The target is Protein E6, which may be shown here as a single domain.

Target sequence: MARVFSLKVLAESSGVQLPEFPIACFYCANWLTQHENILYEHASLLIVWKNDVPFACCQRCIKTCAKIDFLMFYGRAVPYQQFGEISSLEWDEAILRCVSCLRKLNEYEKDDIASRNGTVYLIKDSFRAPCCLCRAGLQ

Starting binder, a nanobody numbered sequentially from its first residue: QVQLQESGGGLVQPGGSLRLSCAASGSSSRIRTAGWYRQPPGKQREWVATIIGERRIGYADSVKGRFAISRDNAKNTVYLQMNDLKPEDTAVYYCNAYHRREISWGQGTQVTVSS

Folding the sequences together gives this model.
């Protein structure tokens, strides 16, 4: 049974600080920067293991993956008020990720979507909507 | 259950060189990722260098241009060539490797750079 690790847990297991932990991008093979390590952990993204090599994903490749997910696995889009048409879960219980950067949305971002009757995408088996930073063009 | 054994540490004058070795045993599986870390006296462990596969190599800024990591797959051994050594390179040096998604560590080898 494969164990799933966060980048923070892996860094702690190595005895070094999260920003200093050496990890490469799964797709482009470049080392993540210190800032990218922090962003990866903040996004609640997990380590990808290949042949016992741990990988993360750089910010550029994350955004590319999100775009590919949208193009390849787009299912539906509904406004918030129609969320019940794509989910048996209550809104408060649903986990959403950013449509552009894949970061897990927090409660305040979900409240913002609800207040604006914002669009929620169903992409494969995942609910997606823009996070506040991506909606503002800040990343 | 990979077992790692460091060797090659010792006392050296500033400007000198040492070559550390990390031999892996106890598994038929090839080790793909290995690294060197160091713990200076009274300080937190810090990363030094990592090699992934044959050619994917990274270094901490403090050692770039002076240290070189390499490997010999036939001997299942990873090396750290340390040149132009400075007193601040004094530390216990540890190697690690990943096996079955777990980290294995060696017991460490002392490097002391002193006049």
């Amino acid at each position: 049974m494969a164990r799933v690790f966060s980048l923070k847990v892996l860094a702690e297991s190595s005895g070094v600080q999260l920003p200093e932990f050496p990890i490469a991008c799964f797709y482009c093979a470049n080392w993540l920067t210190q800032h990218e390590n922090i962003l990866y952990e903040h996004a609640s993204l997990l380590i990808v293991w290949k042949n016992d090599v741990p990988f993360a994903c750089c910010q550029r490749c994350i955004k590319t993956c999100a775009k590919i997910d949208f193009l390849m696995f787009y299912g539906r889009a509904v406004p918030y008020q129609q969320f019940g048409e794509i989910s048996s879960l209550e809104w408060d219980e649903a986990i959403l990720r950013c449509v552009s950067c894949l970061r897990k949305l927090n409660e305040y971002e979900k409240d913002d979507i609800a207040s604006r009757n914002g669009t929620v995408y169903l992409i494969k088996d995942s609910f997606r909507a823009p996070c506040c930073l991506c909606r503002a063009g800040l990343q | 259950q990979v077992q790692l054994q460091e060797s090659g540490g010792g006392l050296v004058q500033p400007g000198g060189s040492l070559r550390l070795s990390c031999a892996a045993s106890g598994s038929s599986s090839r080790i793909r990722t290995a690294g060197w870390y160091r713990q200076p006296p009274g300080k937190q462990r810090e990363w030094v260098a990592t090699i992934i596969g044959e050619r994917r190599i990274g270094y901490a800024d403090s050692v770039k241009g002076r240290f070189a990591i390499s490997r010999d797959n036939a001997k299942n051994t990873v090396y750290l060539q340390m040149n132009d050594l400075k007193p601040e390179d004094t530390a216990v040096y540890y190697c690690n490797a990943y096996h079955r998604r777990e980290i294995s560590w060696g017991q460490g080898t002392q490097v002391t750079v002193s006049s």

Every structure and every effect described here was computed from modelled interfaces, and none was measured in an experiment.

Step 1: Arg100 and Ile103

The first step put proline in place of Arg100 and proline in place of Ile103, both in CDR3. The pair was predicted to be severely damaging, so the starting design stayed the incumbent. In that design, the backbone of the binder's Arg100 hydrogen-bonded to the target's Asp52, while the side chain of Ile103 packed against the target's Leu10 and Ser13. With both prolines in place, the model could not settle on a reliable position for either residue. Proline restricts the backbone, so the loop may no longer have been able to adopt its binding shape. The two substitutions were made together, and the result does not say which did more harm.

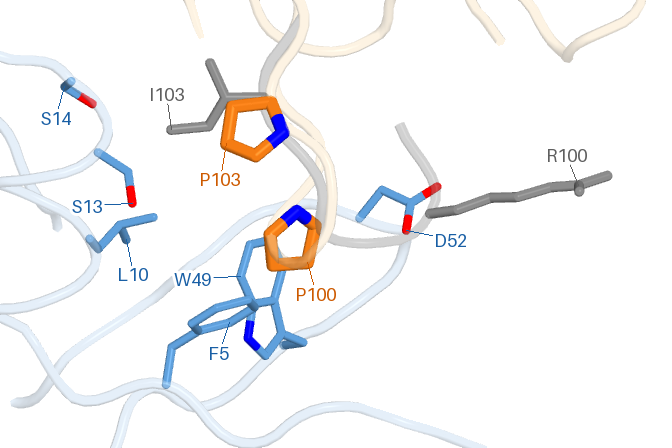
Proline in place of Arg100 and of Ile103, laid onto the earlier design's pose, with the old side chains in gray, the new ones in orange and target residues including Leu10, Ser13, Trp49 and Asp52 in blue. Dashes in these pictures mark polar contacts in a single prediction; some don't hold up in repeat predictions, and the text doesn't count them.

Step 2: Arg32 and Thr50

Next came asparagine in place of Arg32, in CDR1, and asparagine in place of Thr50, in CDR2. This variant was expected to be a far weaker binder than the incumbent and was set aside. Arg32 had rested against the target's Asn51, and Thr50 against the target's Trp31. Neither new asparagine could be placed with any confidence. Asparagine is more polar than threonine, which may suit the neighborhood of an aromatic residue such as Trp31 less well. That is only an inference about one half of a pair, and the share owed to position 32 remains unknown.

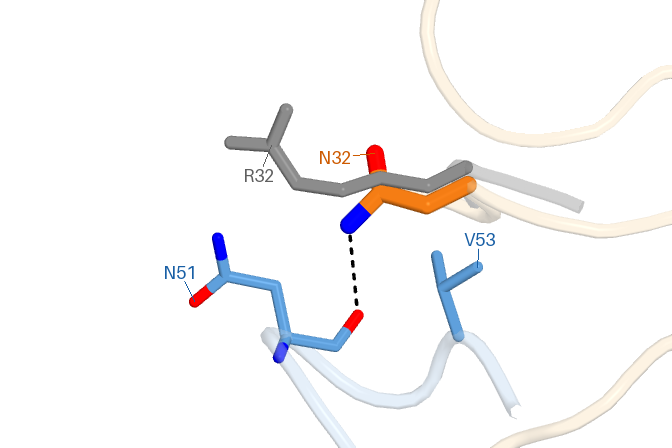
Asparagine in place of Arg32, shown with the target's Asn51 and Val53.

Step 3: Gly58

Here a single substitution was tried in CDR2: lysine in place of Gly58. It was predicted to be plainly advantageous, and the lysine variant became the incumbent. Gly58 had made only marginal contact with the target's Trp31, whereas Lys58 packed against it. Nearby, the binder's Thr50 also gained a contact with the target's Pro22. The likely reason is size: glycine has no side chain to offer, while lysine has a long one that can cover part of Trp31. Because nothing else was changed, the predicted gain belongs to this substitution.

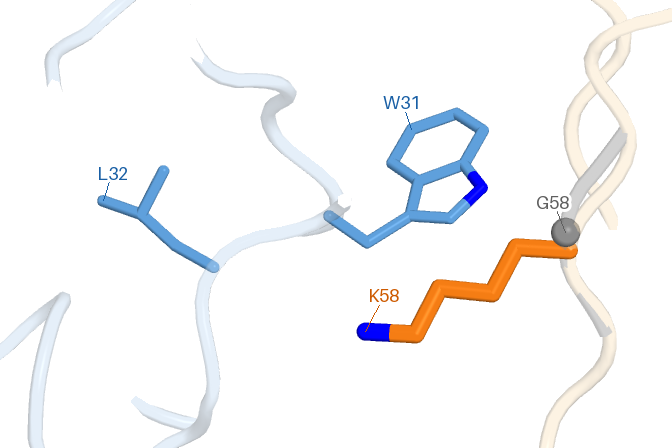
Lysine in place of Gly58, shown with the target's Trp31 and Leu32.

Step 4: Arg56 and Ile103

This step combined asparagine in place of Arg56, in CDR2, with leucine in place of Ile103, in CDR3. The pair was expected to help, by a plain margin, and both substitutions were carried forward in a new incumbent. Arg56 had packed against the target's Ala29 and Trp31. Asn56 kept the packing on Trp31 and added two hydrogen bonds, one from its side chain to the backbone of Ala29 and one to Trp31. At position 103, the contact moved from the target's Ser14 to its neighbor Ser13.

Other contacts shifted too. The binder's Thr33 now packed on the target's Val53, and Arg101 on Phe5, while Gln44 lost a hydrogen bond to Gln17 and Tyr98 lost its contact with Leu10. Asparagine's polar side chain suits hydrogen bonding, which may account for part of the gain, but leucine's contribution was not separated from it.

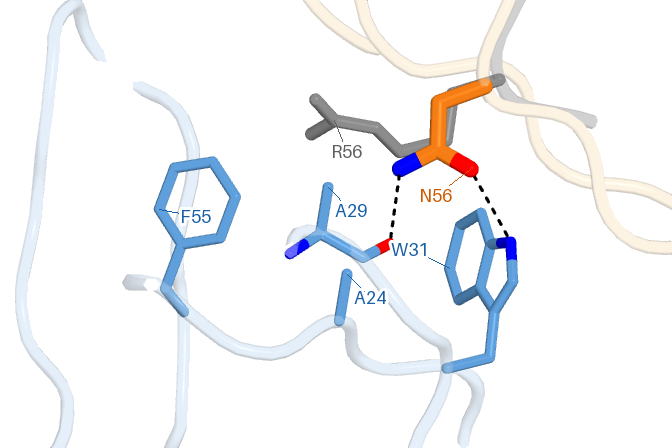
Asparagine in place of Arg56, shown with the target's Ala24, Ala29, Trp31 and Phe55.

Step 5: Ile57

Tyrosine in place of Ile57, in CDR2, was tried alone. It was predicted to be tolerated, with no real change in expected binding, and the incumbent was kept. Ile57 had met the target through its backbone, which hydrogen-bonded to Trp31, and Tyr57 preserved that bond. The side chain of the binder's Lys58 also gained a hydrogen bond to the backbone of the target's Leu32, without any clear predicted benefit. Since the contact at position 57 came from the backbone, the identity of the side chain probably mattered little.

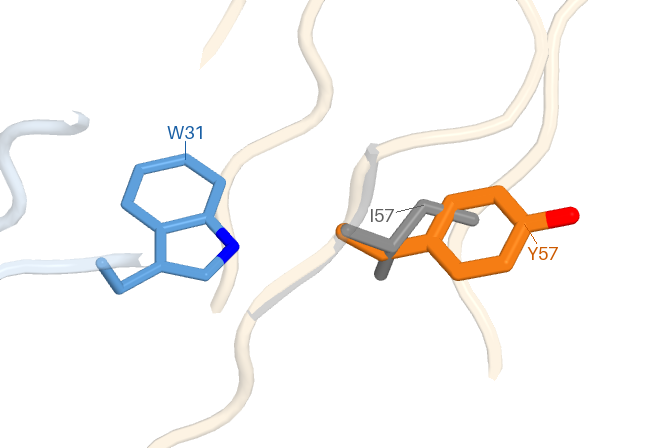
Tyrosine in place of Ile57, shown with the target's Trp31.

Step 6: Tyr98 and Arg100

Two CDR3 residues changed here, with phenylalanine in place of Tyr98 and glutamate in place of Arg100. The pair was expected to bind about as well as the incumbent, which therefore stood. Tyr98 had packed on the target's Trp49 and Pro54; Phe98 held both contacts and added Leu10. Glu100 kept the backbone hydrogen bond to Asp52 that Arg100 had made. Swapping a positive charge for a negative one near an aspartate might look risky, but the contact recorded here was made by the backbone, which may be why the reversal was absorbed.

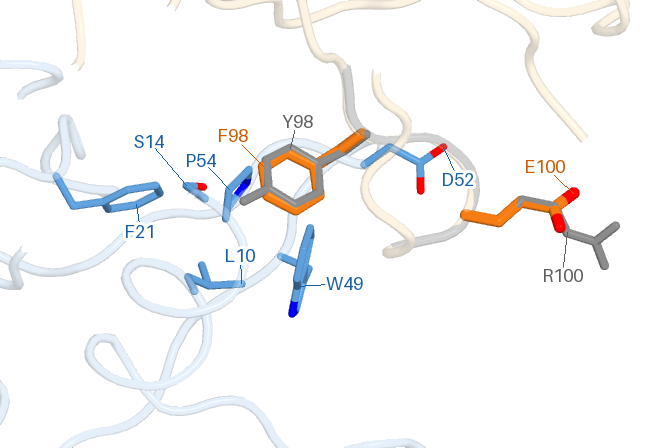
Phenylalanine in place of Tyr98 and glutamate in place of Arg100, shown with target residues including Leu10, Trp49, Asp52 and Pro54.

Step 7: Ile52 and Leu103

Glutamate in place of Ile52, in CDR2, was paired with serine in place of Leu103, in CDR3. The combination was predicted to be severely damaging, and the incumbent was retained. Ile52 had packed among three hydrophobic target residues, Trp31, Val53 and Phe55, while Leu103 had packed on Ser13. Neither replacement received a dependable position in the model. A charged glutamate is a poor match for such greasy surroundings, which probably contributed to the loss. Serine is also smaller and more polar than leucine, and its share cannot be told apart.

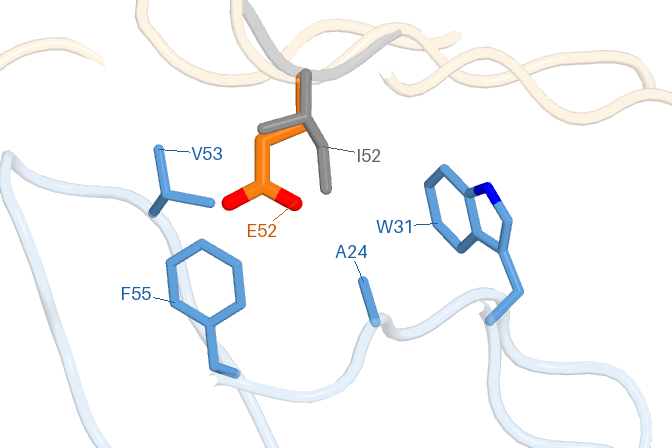
Glutamate in place of Ile52, laid onto the earlier design's pose, shown with the target's Ala24, Trp31, Val53 and Phe55.

Step 8: His99 and Leu103

This step placed phenylalanine at His99 and tyrosine at Leu103, both in CDR3. The variant was expected to be a plainly weaker binder, so the incumbent did not change. His99 had only brushed the target's Asp52, and Phe99 made no lasting contact at all. Tyr103, by contrast, gained a good deal: packing on Leu10, Ser13 and Ser14, a side-chain hydrogen bond to the backbone of Leu10 and another hydrogen bond to Ser14. The binder's Tyr98 also regained Leu10.

Against this, Arg101 lost both its packing on the target's Phe5 and its backbone hydrogen bond to Asp52. The larger aromatic side chains may have disturbed the rest of the loop. The step shows that a longer list of contacts at one residue need not mean a better predicted interface.

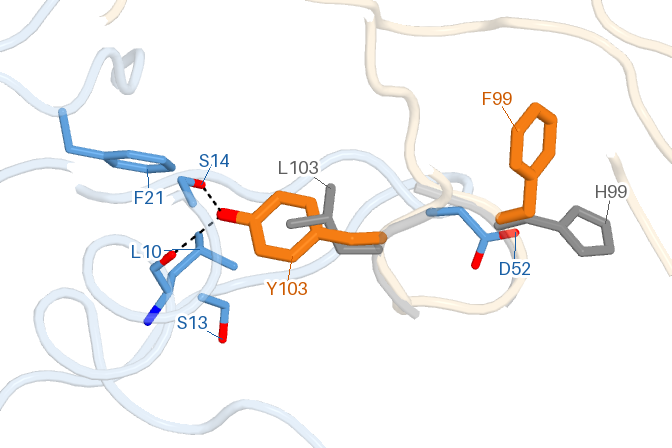
Tyrosine in place of Leu103 and phenylalanine in place of His99, shown with target residues including Leu10, Ser13, Ser14 and Asp52.

Step 9: Thr33 and Arg101

Isoleucine in place of Thr33, in CDR1, was joined by histidine in place of Arg101, in CDR3. Together they were predicted to be tolerated, leaving the incumbent in place. Thr33 had packed on the target's Val53, and Ile33 reached Pro54 as well. His101 gave up Arg101's contact with Phe5 but stayed packed on Trp49, gained packing on Asp52 and kept the backbone hydrogen bond to Asp52. Lys58 again bonded to the backbone of Leu32. The larger hydrophobic side chain at 33 may have offset the lost contact at 101, though the pair cannot prove it.

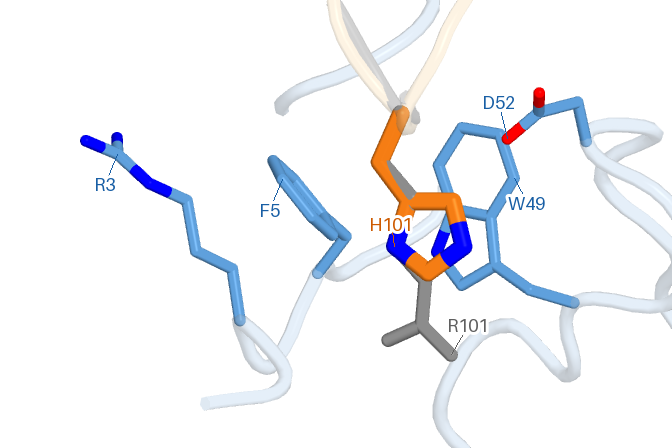
Histidine in place of Arg101, shown with the target's Arg3, Phe5, Trp49 and Asp52.

Step 10: Tyr98 and Arg101

Phenylalanine in place of Tyr98 returned, this time with glutamate in place of Arg101. No meaningful change in binding was expected, and the incumbent was kept. Phe98 once more packed on Leu10, Trp49 and Pro54. Glu101 retained only the packing on Trp49, losing both Phe5 and the backbone hydrogen bond to Asp52. Lys58 gained its bond to the backbone of Leu32. Contacts were thus won and lost, and they do not by themselves explain why the balance came out level.

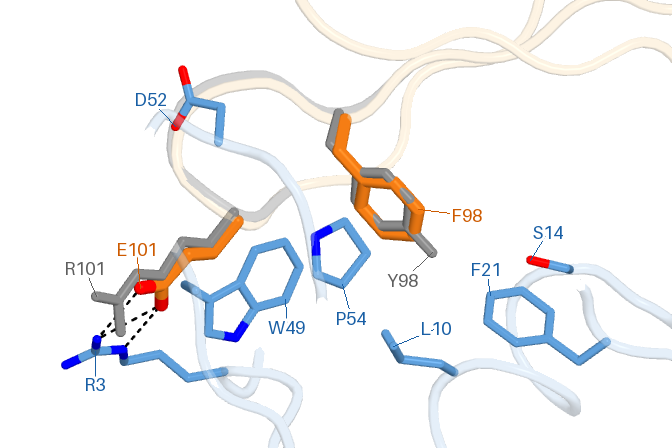
Phenylalanine in place of Tyr98 and glutamate in place of Arg101, shown with target residues including Leu10, Trp49, Asp52 and Pro54.

Step 11: Lys58 and Arg100

Phenylalanine in place of Lys58, in CDR2, was combined with glutamine in place of Arg100, in CDR3. This was predicted to be severely damaging, and the incumbent stood. Lys58 had packed on the target's Trp31, and the backbone of Arg100 had bonded to Asp52; after the change, neither residue could be located reliably. The old contacts do not explain so large a loss, since an aromatic residue might have been thought compatible with Trp31. Position 100 had accepted glutamate in step 6, which casts more suspicion on Phe58, but no variant tested it alone.

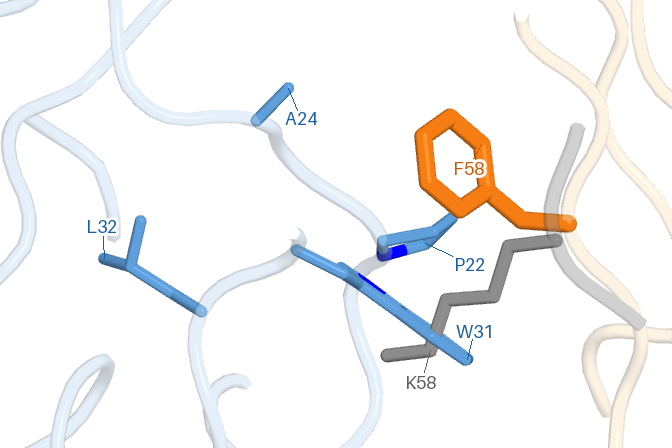
Phenylalanine in place of Lys58, shown with the target's Pro22, Ala24, Trp31 and Leu32.

Step 12: Arg32 and Lys58

Histidine in place of Arg32 and serine in place of Lys58 were tried together. The pair was predicted to be tolerated, roughly level with the incumbent, which was not replaced. His32 packed on the target's Asn51 as Arg32 had, and Ser58 packed on Trp31 as Lys58 had. With both contacts preserved, a level result is unsurprising. It also suggests that position 58 does not strictly require a long or charged side chain.

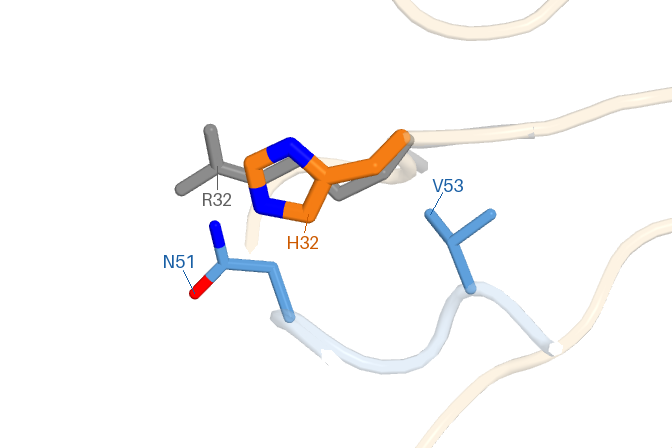
Histidine in place of Arg32, shown with the target's Asn51 and Val53.

Step 13: Arg32 and Arg101

Histidine in place of Arg32 appeared again, now beside glutamine in place of Arg101. The expected binding was about the same, and the incumbent was unchanged. His32 kept its packing on Asn51. Gln101 reproduced everything Arg101 had done: packing on Phe5 and Trp49, and the backbone hydrogen bond to Asp52. Lys58 added its bond to the backbone of Leu32. Arginine's positive charge therefore appears dispensable at position 101, at least in the model.

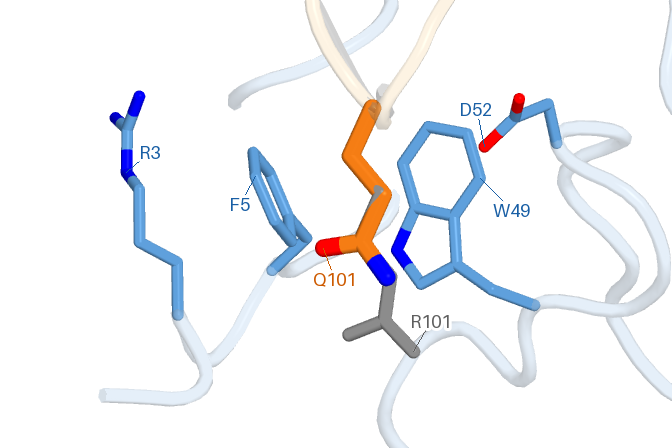
Glutamine in place of Arg101, shown with the target's Arg3, Phe5, Trp49 and Asp52.

Step 14: Tyr98

Phenylalanine in place of Tyr98 was now tested alone. It was predicted to be tolerated, neither helping nor hurting noticeably, and the incumbent was retained. Phe98 kept Trp49 and Pro54 and added Leu10. Elsewhere, the binder's Trp47 packed on the target's Glu20 and hydrogen-bonded to it through its backbone, and Lys58 bonded to the backbone of Leu32. Tyr98 had made no recorded hydrogen bond to the target, so losing its hydroxyl group probably cost little. Why the added contacts brought no predicted gain is not clear.

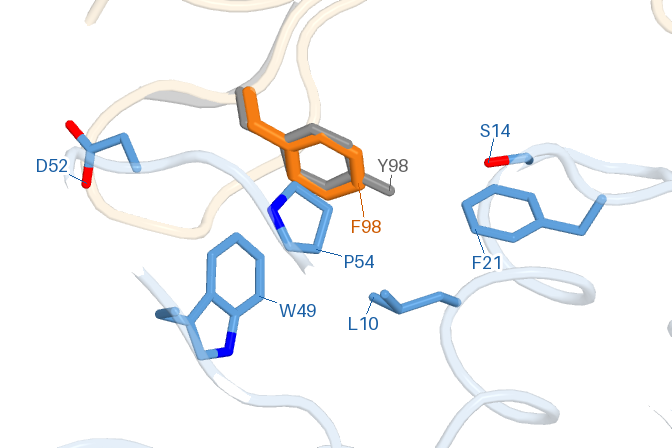
Phenylalanine in place of Tyr98, shown with target residues including Leu10, Trp49, Asp52 and Pro54.

Step 15: Asn56 and Leu103

This step put aspartate in place of Asn56, in CDR2, and valine in place of Leu103, in CDR3. The variant was expected to be a plainly weaker binder, and the incumbent was kept. Asn56 had hydrogen-bonded to the backbone of Ala29 and to Trp31 while packing on Trp31. Asp56 lost both bonds and kept only a glancing contact with Trp31. Val103 no longer held Ser13, and Arg101 lost Phe5, although Gln44 regained its hydrogen bond to Gln17 and Tyr98 its contact with Leu10. Aspartate's negative charge, where asparagine is neutral, may have suited this spot poorly, but valine could share the blame.

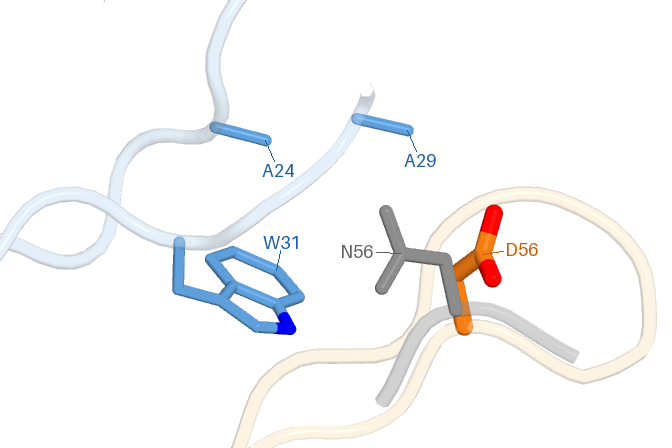
Aspartate in place of Asn56, shown with the target's Ala24, Ala29 and Trp31.

The overall best

The best design was the incumbent set in step 4, carrying Lys58, Asn56 and Leu103. It was predicted to be a far stronger binder than the starting design, with moderate confidence in its modelled interface.

Final binder sequence: QVQLQESGGGLVQPGGSLRLSCAASGSSSRIRTAGWYRQPPGKQREWVATIIGERNIKYADSVKGRFAISRDNAKNTVYLQMNDLKPEDTAVYYCNAYHRRELSWGQGTQVTVSS

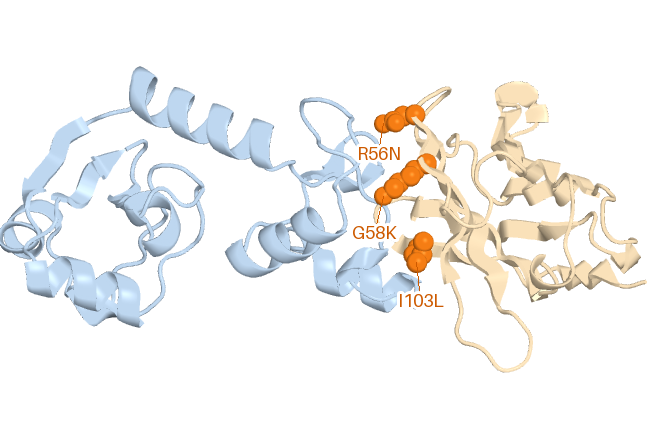
The whole final complex, with the target in pale blue, the binder in pale orange and the side chains that differ from the start as orange spheres.

What this target wants from a binder

The predictions favor a CDR2 that covers the target's Trp31. Position 58 needs a side chain: lysine improved on glycine by itself, and serine was tolerated alongside His32. Phenylalanine there is best avoided, with the caution that it was tried only with Gln100. At position 56, the favored residue is a neutral, polar asparagine able to bond with Ala29 and Trp31; aspartate looks unsuitable, though it too was tested in a pair. Position 52 calls for a hydrophobic side chain among Trp31, Val53 and Phe55, and a charged one is a poor prospect. Threonine is the safer choice at 50, while 57 accepted tyrosine.

In CDR3, position 98 wants an aromatic residue against Trp49 and Pro54, and either tyrosine or phenylalanine serves. Positions 100 and 101 lie near Asp52 and are more permissive: glutamate was tolerated at 100, and histidine, glutamine and glutamate at 101. Proline at 100 is discouraged, since it appeared in a severely damaging pair. Leucine is the favored choice at 103; proline, serine, tyrosine and valine all featured in losing pairs, but none was isolated there.

In CDR1, arginine or histidine suits position 32 beside Asn51, and threonine or isoleucine suits 33 beside Val53. The framework residues Tyr37, Trp47 and Trp105 also touched the target but were never varied, so the predictions give reason to keep them without showing what could replace them.